The binder covers a mostly helical face of a death-on-curing family toxin, part of a type II toxin-antitoxin system from a Verrucomicrobiota bacterium. A helix near the toxin's N-terminus forms the middle of this surface, presenting leucine, isoleucine and alanine side chains, with glutamines toward one end and glutamates toward the other. A second helix and some nearby loops complete the site.

The target sequence is: MSESPFLYLTVEQIQALHAIAIEEFGGRPGLMDASNLQMAARVPYDVWLLDGGDIWEQAAAYAYSITHHPPYHDGNKRTALACALAFLDINGCDQHNFDEGNLFEAIGWLAKHELSRRAFAQYLRDAYDGTRGTWGEDTPEG

The starting binder, a 69-residue minibinder with three helices, is: MRKAFKILFKLIKIEQKKMAAFEDTEESKKIEKAFKKFIKKLESLVENGVKIDDDELEEIFEEFLEFLE

Folding the sequences together gives this model.
Amino acid sequence: MSESPFLYLTVEQIQALHAIAIEEFGGRPGLMDASNLQMAARVPYDVWLLDGGDIWEQAAAYAYSITHHPPYHDGNKRTALACALAFLDINGCDQHNFDEGNLFEAIGWLAKHELSRRAFAQYLRDAYDGTRGTWGEDTPEG
Amino acid sequence: MRKAFKILFKLIKIEQKKMAAFEDTEESKKIEKAFKKFIKKLESLVENGVKIDDDELEEIFEEFLEFLE
Repeated sequence: MSESPFLYLTVEQIQALHAIAIEEFGGRPGLMDASNLQMAARVPYDVWLLDGGDIWEQAAAYAYSITHHPPYHDGNKRTALACALAFLDINGCDQHNFDEGNLFEAIGWLAKHELSRRAFAQYLRDAYDGTRGTWGEDTPEG
Repeated sequence: MRKAFKILFKLIKIEQKKMAAFEDTEESKKIEKAFKKFIKKLESLVENGVKIDDDELEEIFEEFLEFLE
């Protein structure tokens, strides 16, 4: 029985996201480390349970886990982003107009320890808020 | 975002809703098994063919959608 109000990706759903990532972006298919895949499926729930992490921090936990503990031979960065976005989508943040190029660049920074998990969570939140108000950079109102 | 990812997000949402509705029943086991079979098919296509156009992906996804619904 899940105690969290959020829906979490299953191992099989993460594998599906990886397969599409490989199909679209190339690379060697296949699972490299099953323990890392199981970890990725579990860590976002732990972030909610132990840290009280919000939806953005949980989405970032998918990306952080997959980039720092890669489950796959290739496509881990693309899979990390896809999982974060899929988690947001199934939990009600279902705008598919995210600028994936900018988000993928941020995944690179996360993978290199140049962006923290919390900062990446904020990056996701800011990207989502931007798509809701596509005209809306915050302009000071004087 | 590529059309394939948008469809997959939709499939994942539908599977999640059905799994929650049928938790620990024979139906939930059938859904899990079907999704596992769908994943194996997808992985096989990716490993053997580097060119799956959007129409082929949509066909595969629609077959699974029909099974879920």

All structures and binding outcomes here are in silico predictions, not measurements. Each design is compared with the incumbent, meaning the best design so far, and every edit is on the binder.

The first design combines Q16→E, E47→K and F61→Y, and comes out behind in the prediction. In helix 1, Q16 hydrogen bonds to the target's Q13 side chain and Y8 backbone while resting against L7 and I90. Glutamate keeps the Q13 bond but loses Y8 and I90, plausibly because it lacks the amide's hydrogen bond donor. K47 in helix 2 gives up a contact with target P29, and neither residue at 61 engages the target. The cost can't be assigned to any one edit.

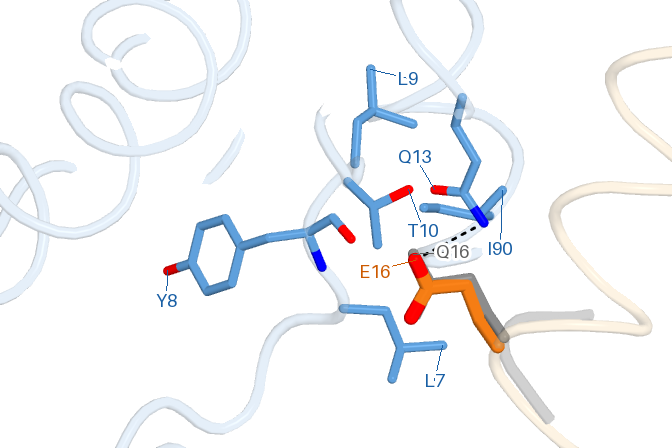
Q16→E beside target L7, Y8, Q13 and I90, with the old side chain gray, the new one orange and target residues blue. Throughout, dashed lines are the polar contacts of just the one model drawn; only those that persist from model to model count as bonds in the text.

F35→L, in helix 2, is computed to be unfavorable. The phenylalanine lies against target E12 and Q13, whereas leucine makes no lasting contact. The smaller side chain probably can't span the gap that the ring fills.

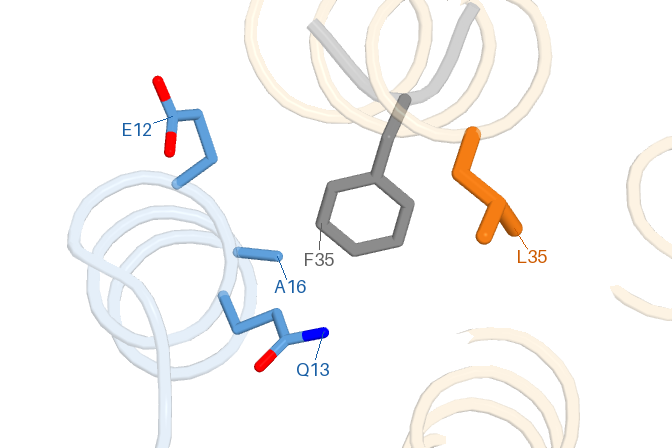
F35→L with target E12, Q13 and A16.

With R2→Q, predicted affinity is essentially unchanged. This N-terminal arginine forms a salt bridge with target E23 and touches E24. Glutamine sits by E100 instead, while the binder's M1 picks up E24. The terminus seems able to rearrange at little cost, and the starting design remains the incumbent.

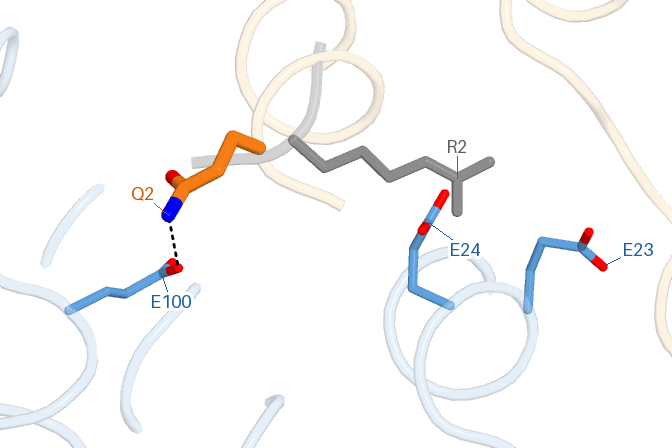
R2→Q with target E23, E24 and E100.

L8→K is strongly disfavored by the calculation. From helix 1, the leucine nestles against target A16, L17 and I20. The lysine version yields no reliable bound structure, so there are no new contacts to inspect, but burying a charge among those nonpolar side chains would be expected to cost a lot.

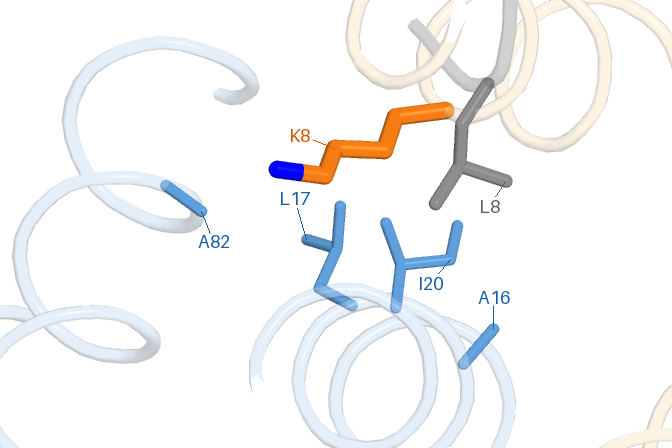
L8→K with target A16, L17, I20 and A82.

A design carrying L8→Y, Q16→D and V46→Y comes out far behind in the prediction. Again the binder can't be placed with confidence. Tyrosine may crowd the nonpolar patch that holds L8, aspartate is shorter than Q16 and lacks its donor, and Y46 adds bulk where valine meets target I22 and E23. Any or all of these could be responsible.

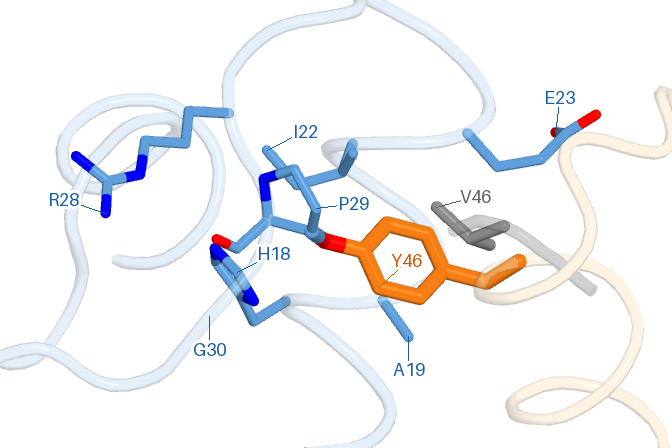
V46→Y with target A19, I22, E23 and P29 among its neighbors.

Q16→F underperforms in silico. The ring still touches target L7 and Q13, but the hydrogen bonds to Y8 and Q13 and the contact with I90 are gone. Glutamate, aspartate and phenylalanine all lack a side chain that can both donate and accept hydrogen bonds, which suggests that the amide is what suits this spot.

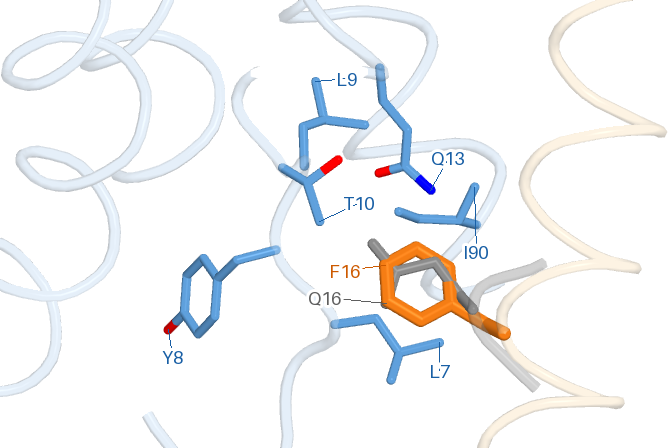
Q16→F with target L7, Y8, Q13 and I90.

The calculation treats F5→I as roughly neutral. F5, in helix 1, reaches target L17, I20, A21 and A82, and isoleucine retains only I20. The contacts don't explain why that loss costs so little. The incumbent keeps its phenylalanine.

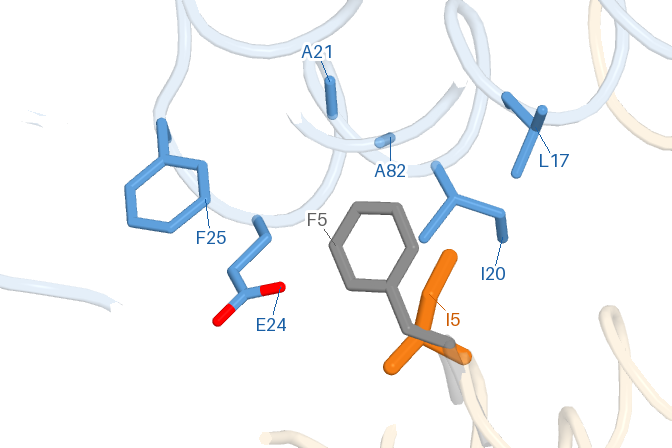
F5→I with target L17, I20, A21 and A82.

L57→H also finishes about level in the prediction. The helix 3 leucine touches target I20, while histidine only grazes E23 and E24, and the binder's F5 gains a contact with F25. Position 57 seems peripheral enough to accept a polar residue, though the edit isn't kept.

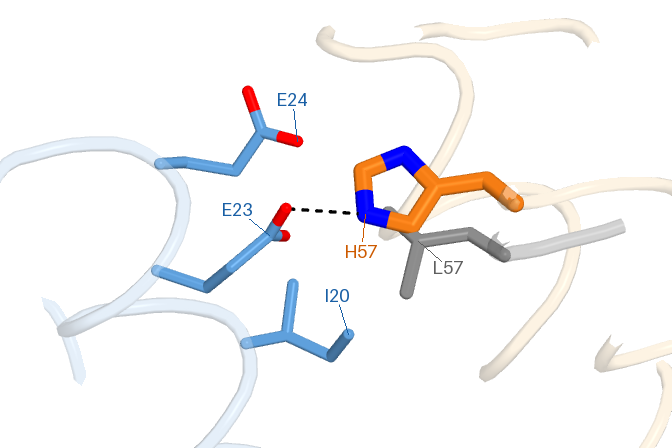
L57→H with target I20, E23 and E24.

For M1→N, F5→M and F35→L together, predicted affinity is lower. The modelled complex is too uncertain to show what becomes of the old contacts, which include M1 against target E100. F35→L is already unfavorable alone and may account for the drop, so this says little about the other two edits.

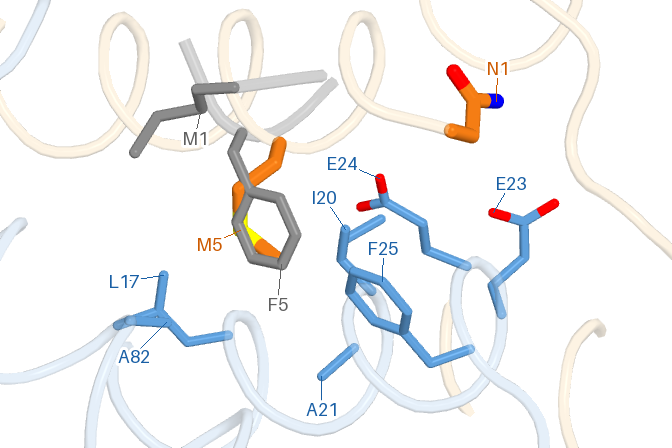
F5→M and M1→N with target L17, I20, A21, E24 and A82.

The combination of F5→W, E15→D and F61→Q is disfavored by the calculation. Tryptophan keeps the phenylalanine's partners and adds a hydrogen bond to target E24, D15 keeps the bond that E15 makes to target Q13, and position 61 stays off the interface. Apart from the binder's L42 losing target A19, the contacts offer no explanation. Replacing F61 might weaken the binder's own core, but no design isolates that.

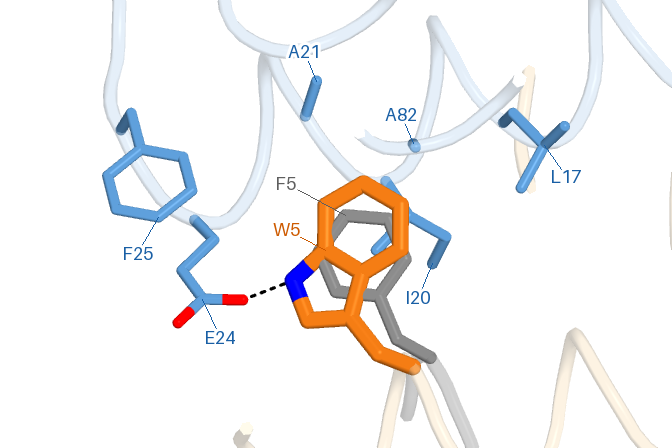
F5→W with target L17, I20, A21, E24 and A82.

I39→L outperforms the incumbent in silico by a wide margin. In helix 2, isoleucine touches only target A16, whereas leucine also reaches E12 and Q15. The two residues are the same size, but leucine branches farther from the backbone, which likely lets it fit the target helix better. It is also generally the better helix former. This design becomes the incumbent, and L39 is carried forward.

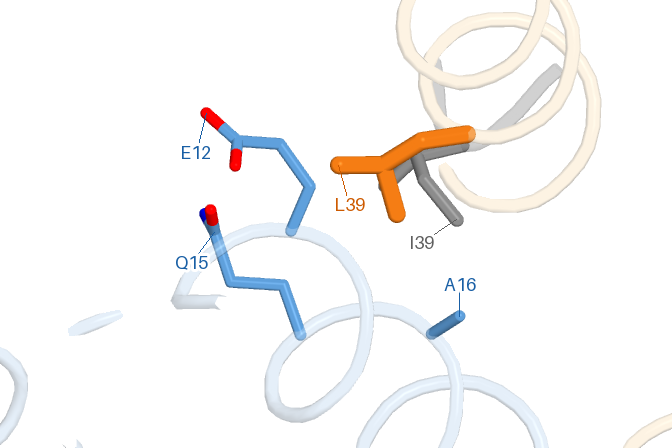
I39→L with target E12, Q15 and A16.

One turn along that helix, E43→Y comes out behind in the prediction. Glutamate merely brushes target Q15 and A19. Tyrosine lies against both and against H18, hydrogen bonding to the H18 side chain and the Q15 backbone. The contacts look richer and don't account for the result, a reminder that extra contacts need not raise predicted affinity.

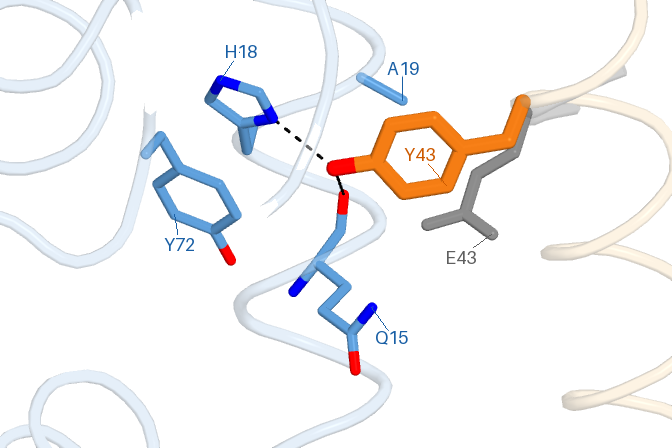
E43→Y with target Q15, H18, A19 and Y72.

M1→F is computed to be unfavorable. In the incumbent, M1 touches target E100 and hydrogen bonds to it through the backbone. Phenylalanine preserves both interactions and extends to L81, A82 and L85. The contact changes don't reveal the penalty, although pinning down a flexible terminus could carry a cost.

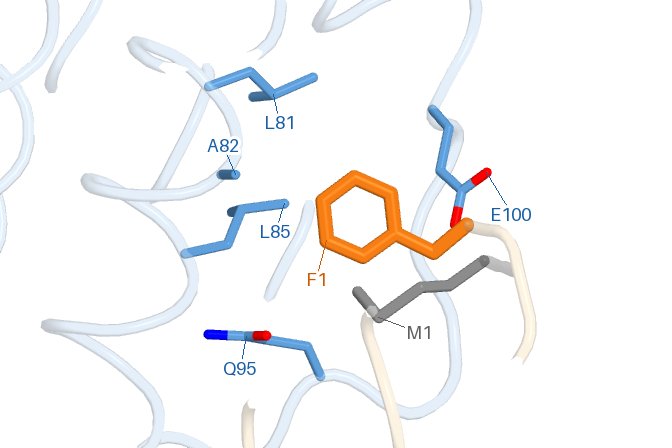
M1→F with target L81, A82, L85 and E100.

With F35→H, predicted affinity is much lower. The incumbent's F35 covers target E12, Q13 and A16. Histidine hydrogen bonds to the E12 backbone but no longer touches Q13 or A16, and the binder's neighboring K36 loses E12. Taken with the leucine result, this suggests that the position needs a broad, nonpolar ring.

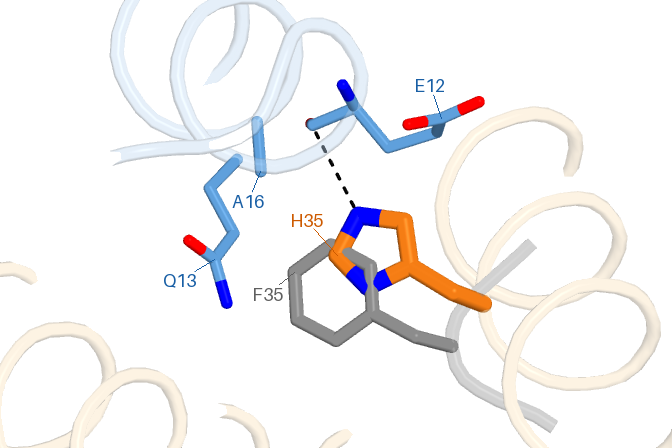
F35→H with target E12, Q13 and A16.

A20→R makes no real difference in silico. Alanine, in helix 1, has no persistent partner on the target, and arginine stretches out to L7. That contact at the rim apparently adds little, and the incumbent stands.

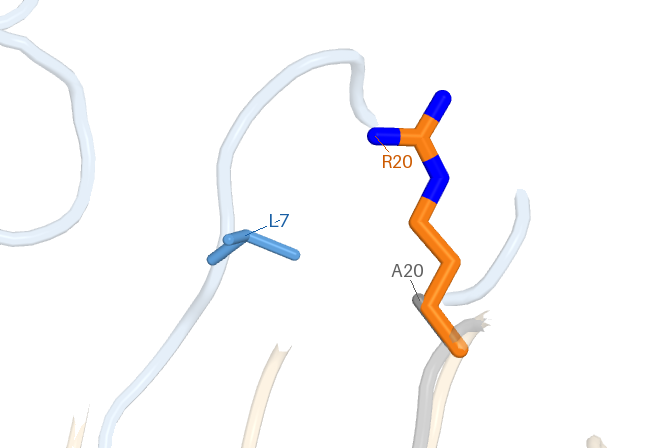
A20→R with target L7.

E47→Q is neither favored nor disfavored by the calculation. The contact with target P29 fades to a light touch, and the binder's M1 lets go of E100. Neither interaction seems to matter much, nor does the negative charge at 47.

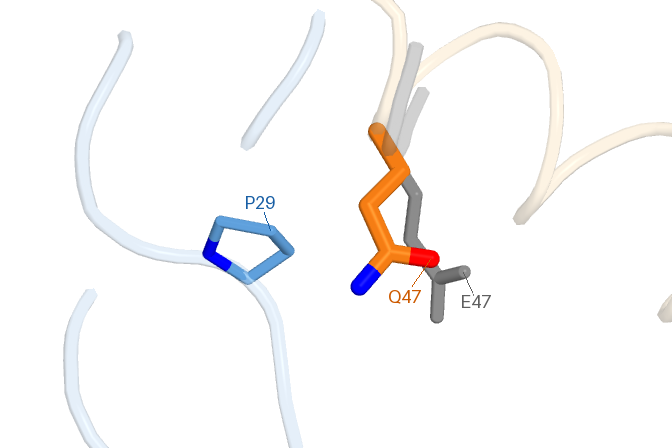
E47→Q with target P29.

F9→W underperforms badly in silico. From helix 1, F9 bridges the two target helices, touching L17 on one and L85, A86 and D89 on the other. Tryptophan keeps L85 and A86 but loses L17 and D89, reaching toward Q95 instead. The binder's R2 also loses its salt bridge, which in this incumbent is with target E24. The larger ring probably can't seat in the groove.

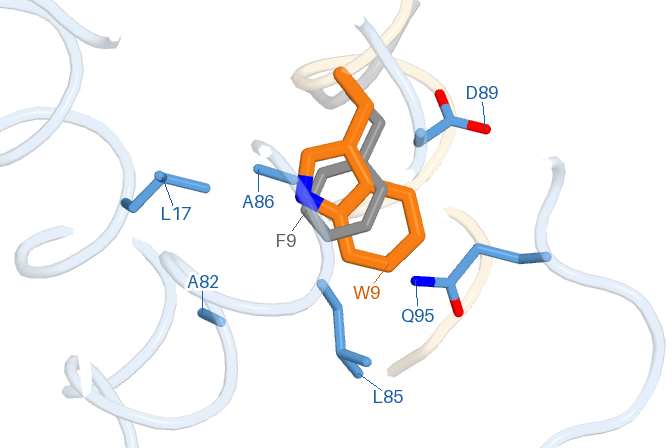
F9→W with target L17, L85, A86, D89 and Q95.

A4→K, K17→T and A20→R, all in helix 1, together come out ahead in the prediction. Where alanine only skims target I20 and E24, lysine lays its chain along I20 and forms salt bridges with E23 and E24. Position 17 makes no stable target contact before or after, and R20 again reaches L7. Since A20→R alone is neutral, K4 is the likeliest source of the gain, but it is never tested alone. All three edits are kept.

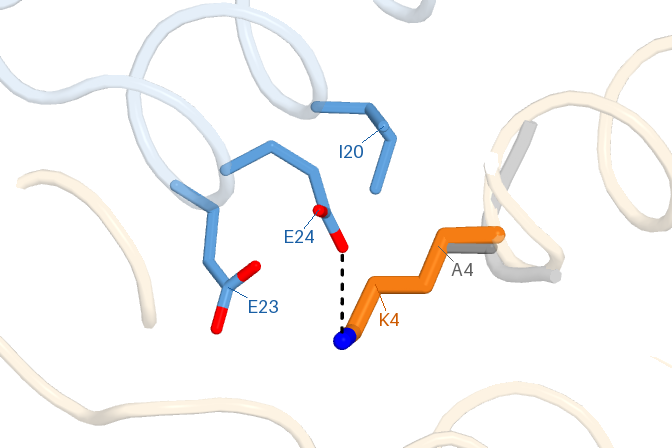
A4→K with target I20, E23 and E24.

That design is the overall best. It carries A4→K, K17→T, A20→R and I39→L, has a confidently modelled interface, and is strongly favored over the start by the calculation.

Its sequence is: MRKKFKILFKLIKIEQTKMRAFEDTEESKKIEKAFKKFLKKLESLVENGVKIDDDELEEIFEEFLEFLE

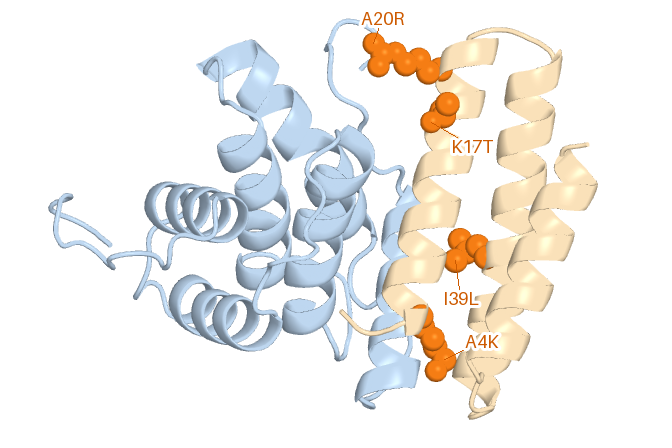
The whole final complex, with the target pale blue, the binder pale orange and side chains that differ from the start as orange spheres.

For this target, the predictions favor a closely fitted nonpolar center with matching polar residues around it. On binder helix 1, that means leucine at 8 against target A16, L17 and I20, and phenylalanine at 9 between L17 and the L85 and A86 patch. Glutamine is preferred at 16, where it can hydrogen bond to the target's Y8 backbone and Q13. On helix 2, the calculation favors phenylalanine at 35 and leucine at 39, together covering target E12, Q13, Q15 and A16. Lysine at 4, facing the acidic E23 and E24, looks helpful, though that evidence comes from a combined edit.

Binder positions 2, 5, 20, 47 and 57 each tolerate the single substitution tried there. The predictions argue most strongly against lysine at 8, tryptophan at 9 and histidine at 35. They also disfavor leucine at 35, giving up the amide at 16, and the aromatic residues tried at 1 and 43, even though those last two touch more of the target.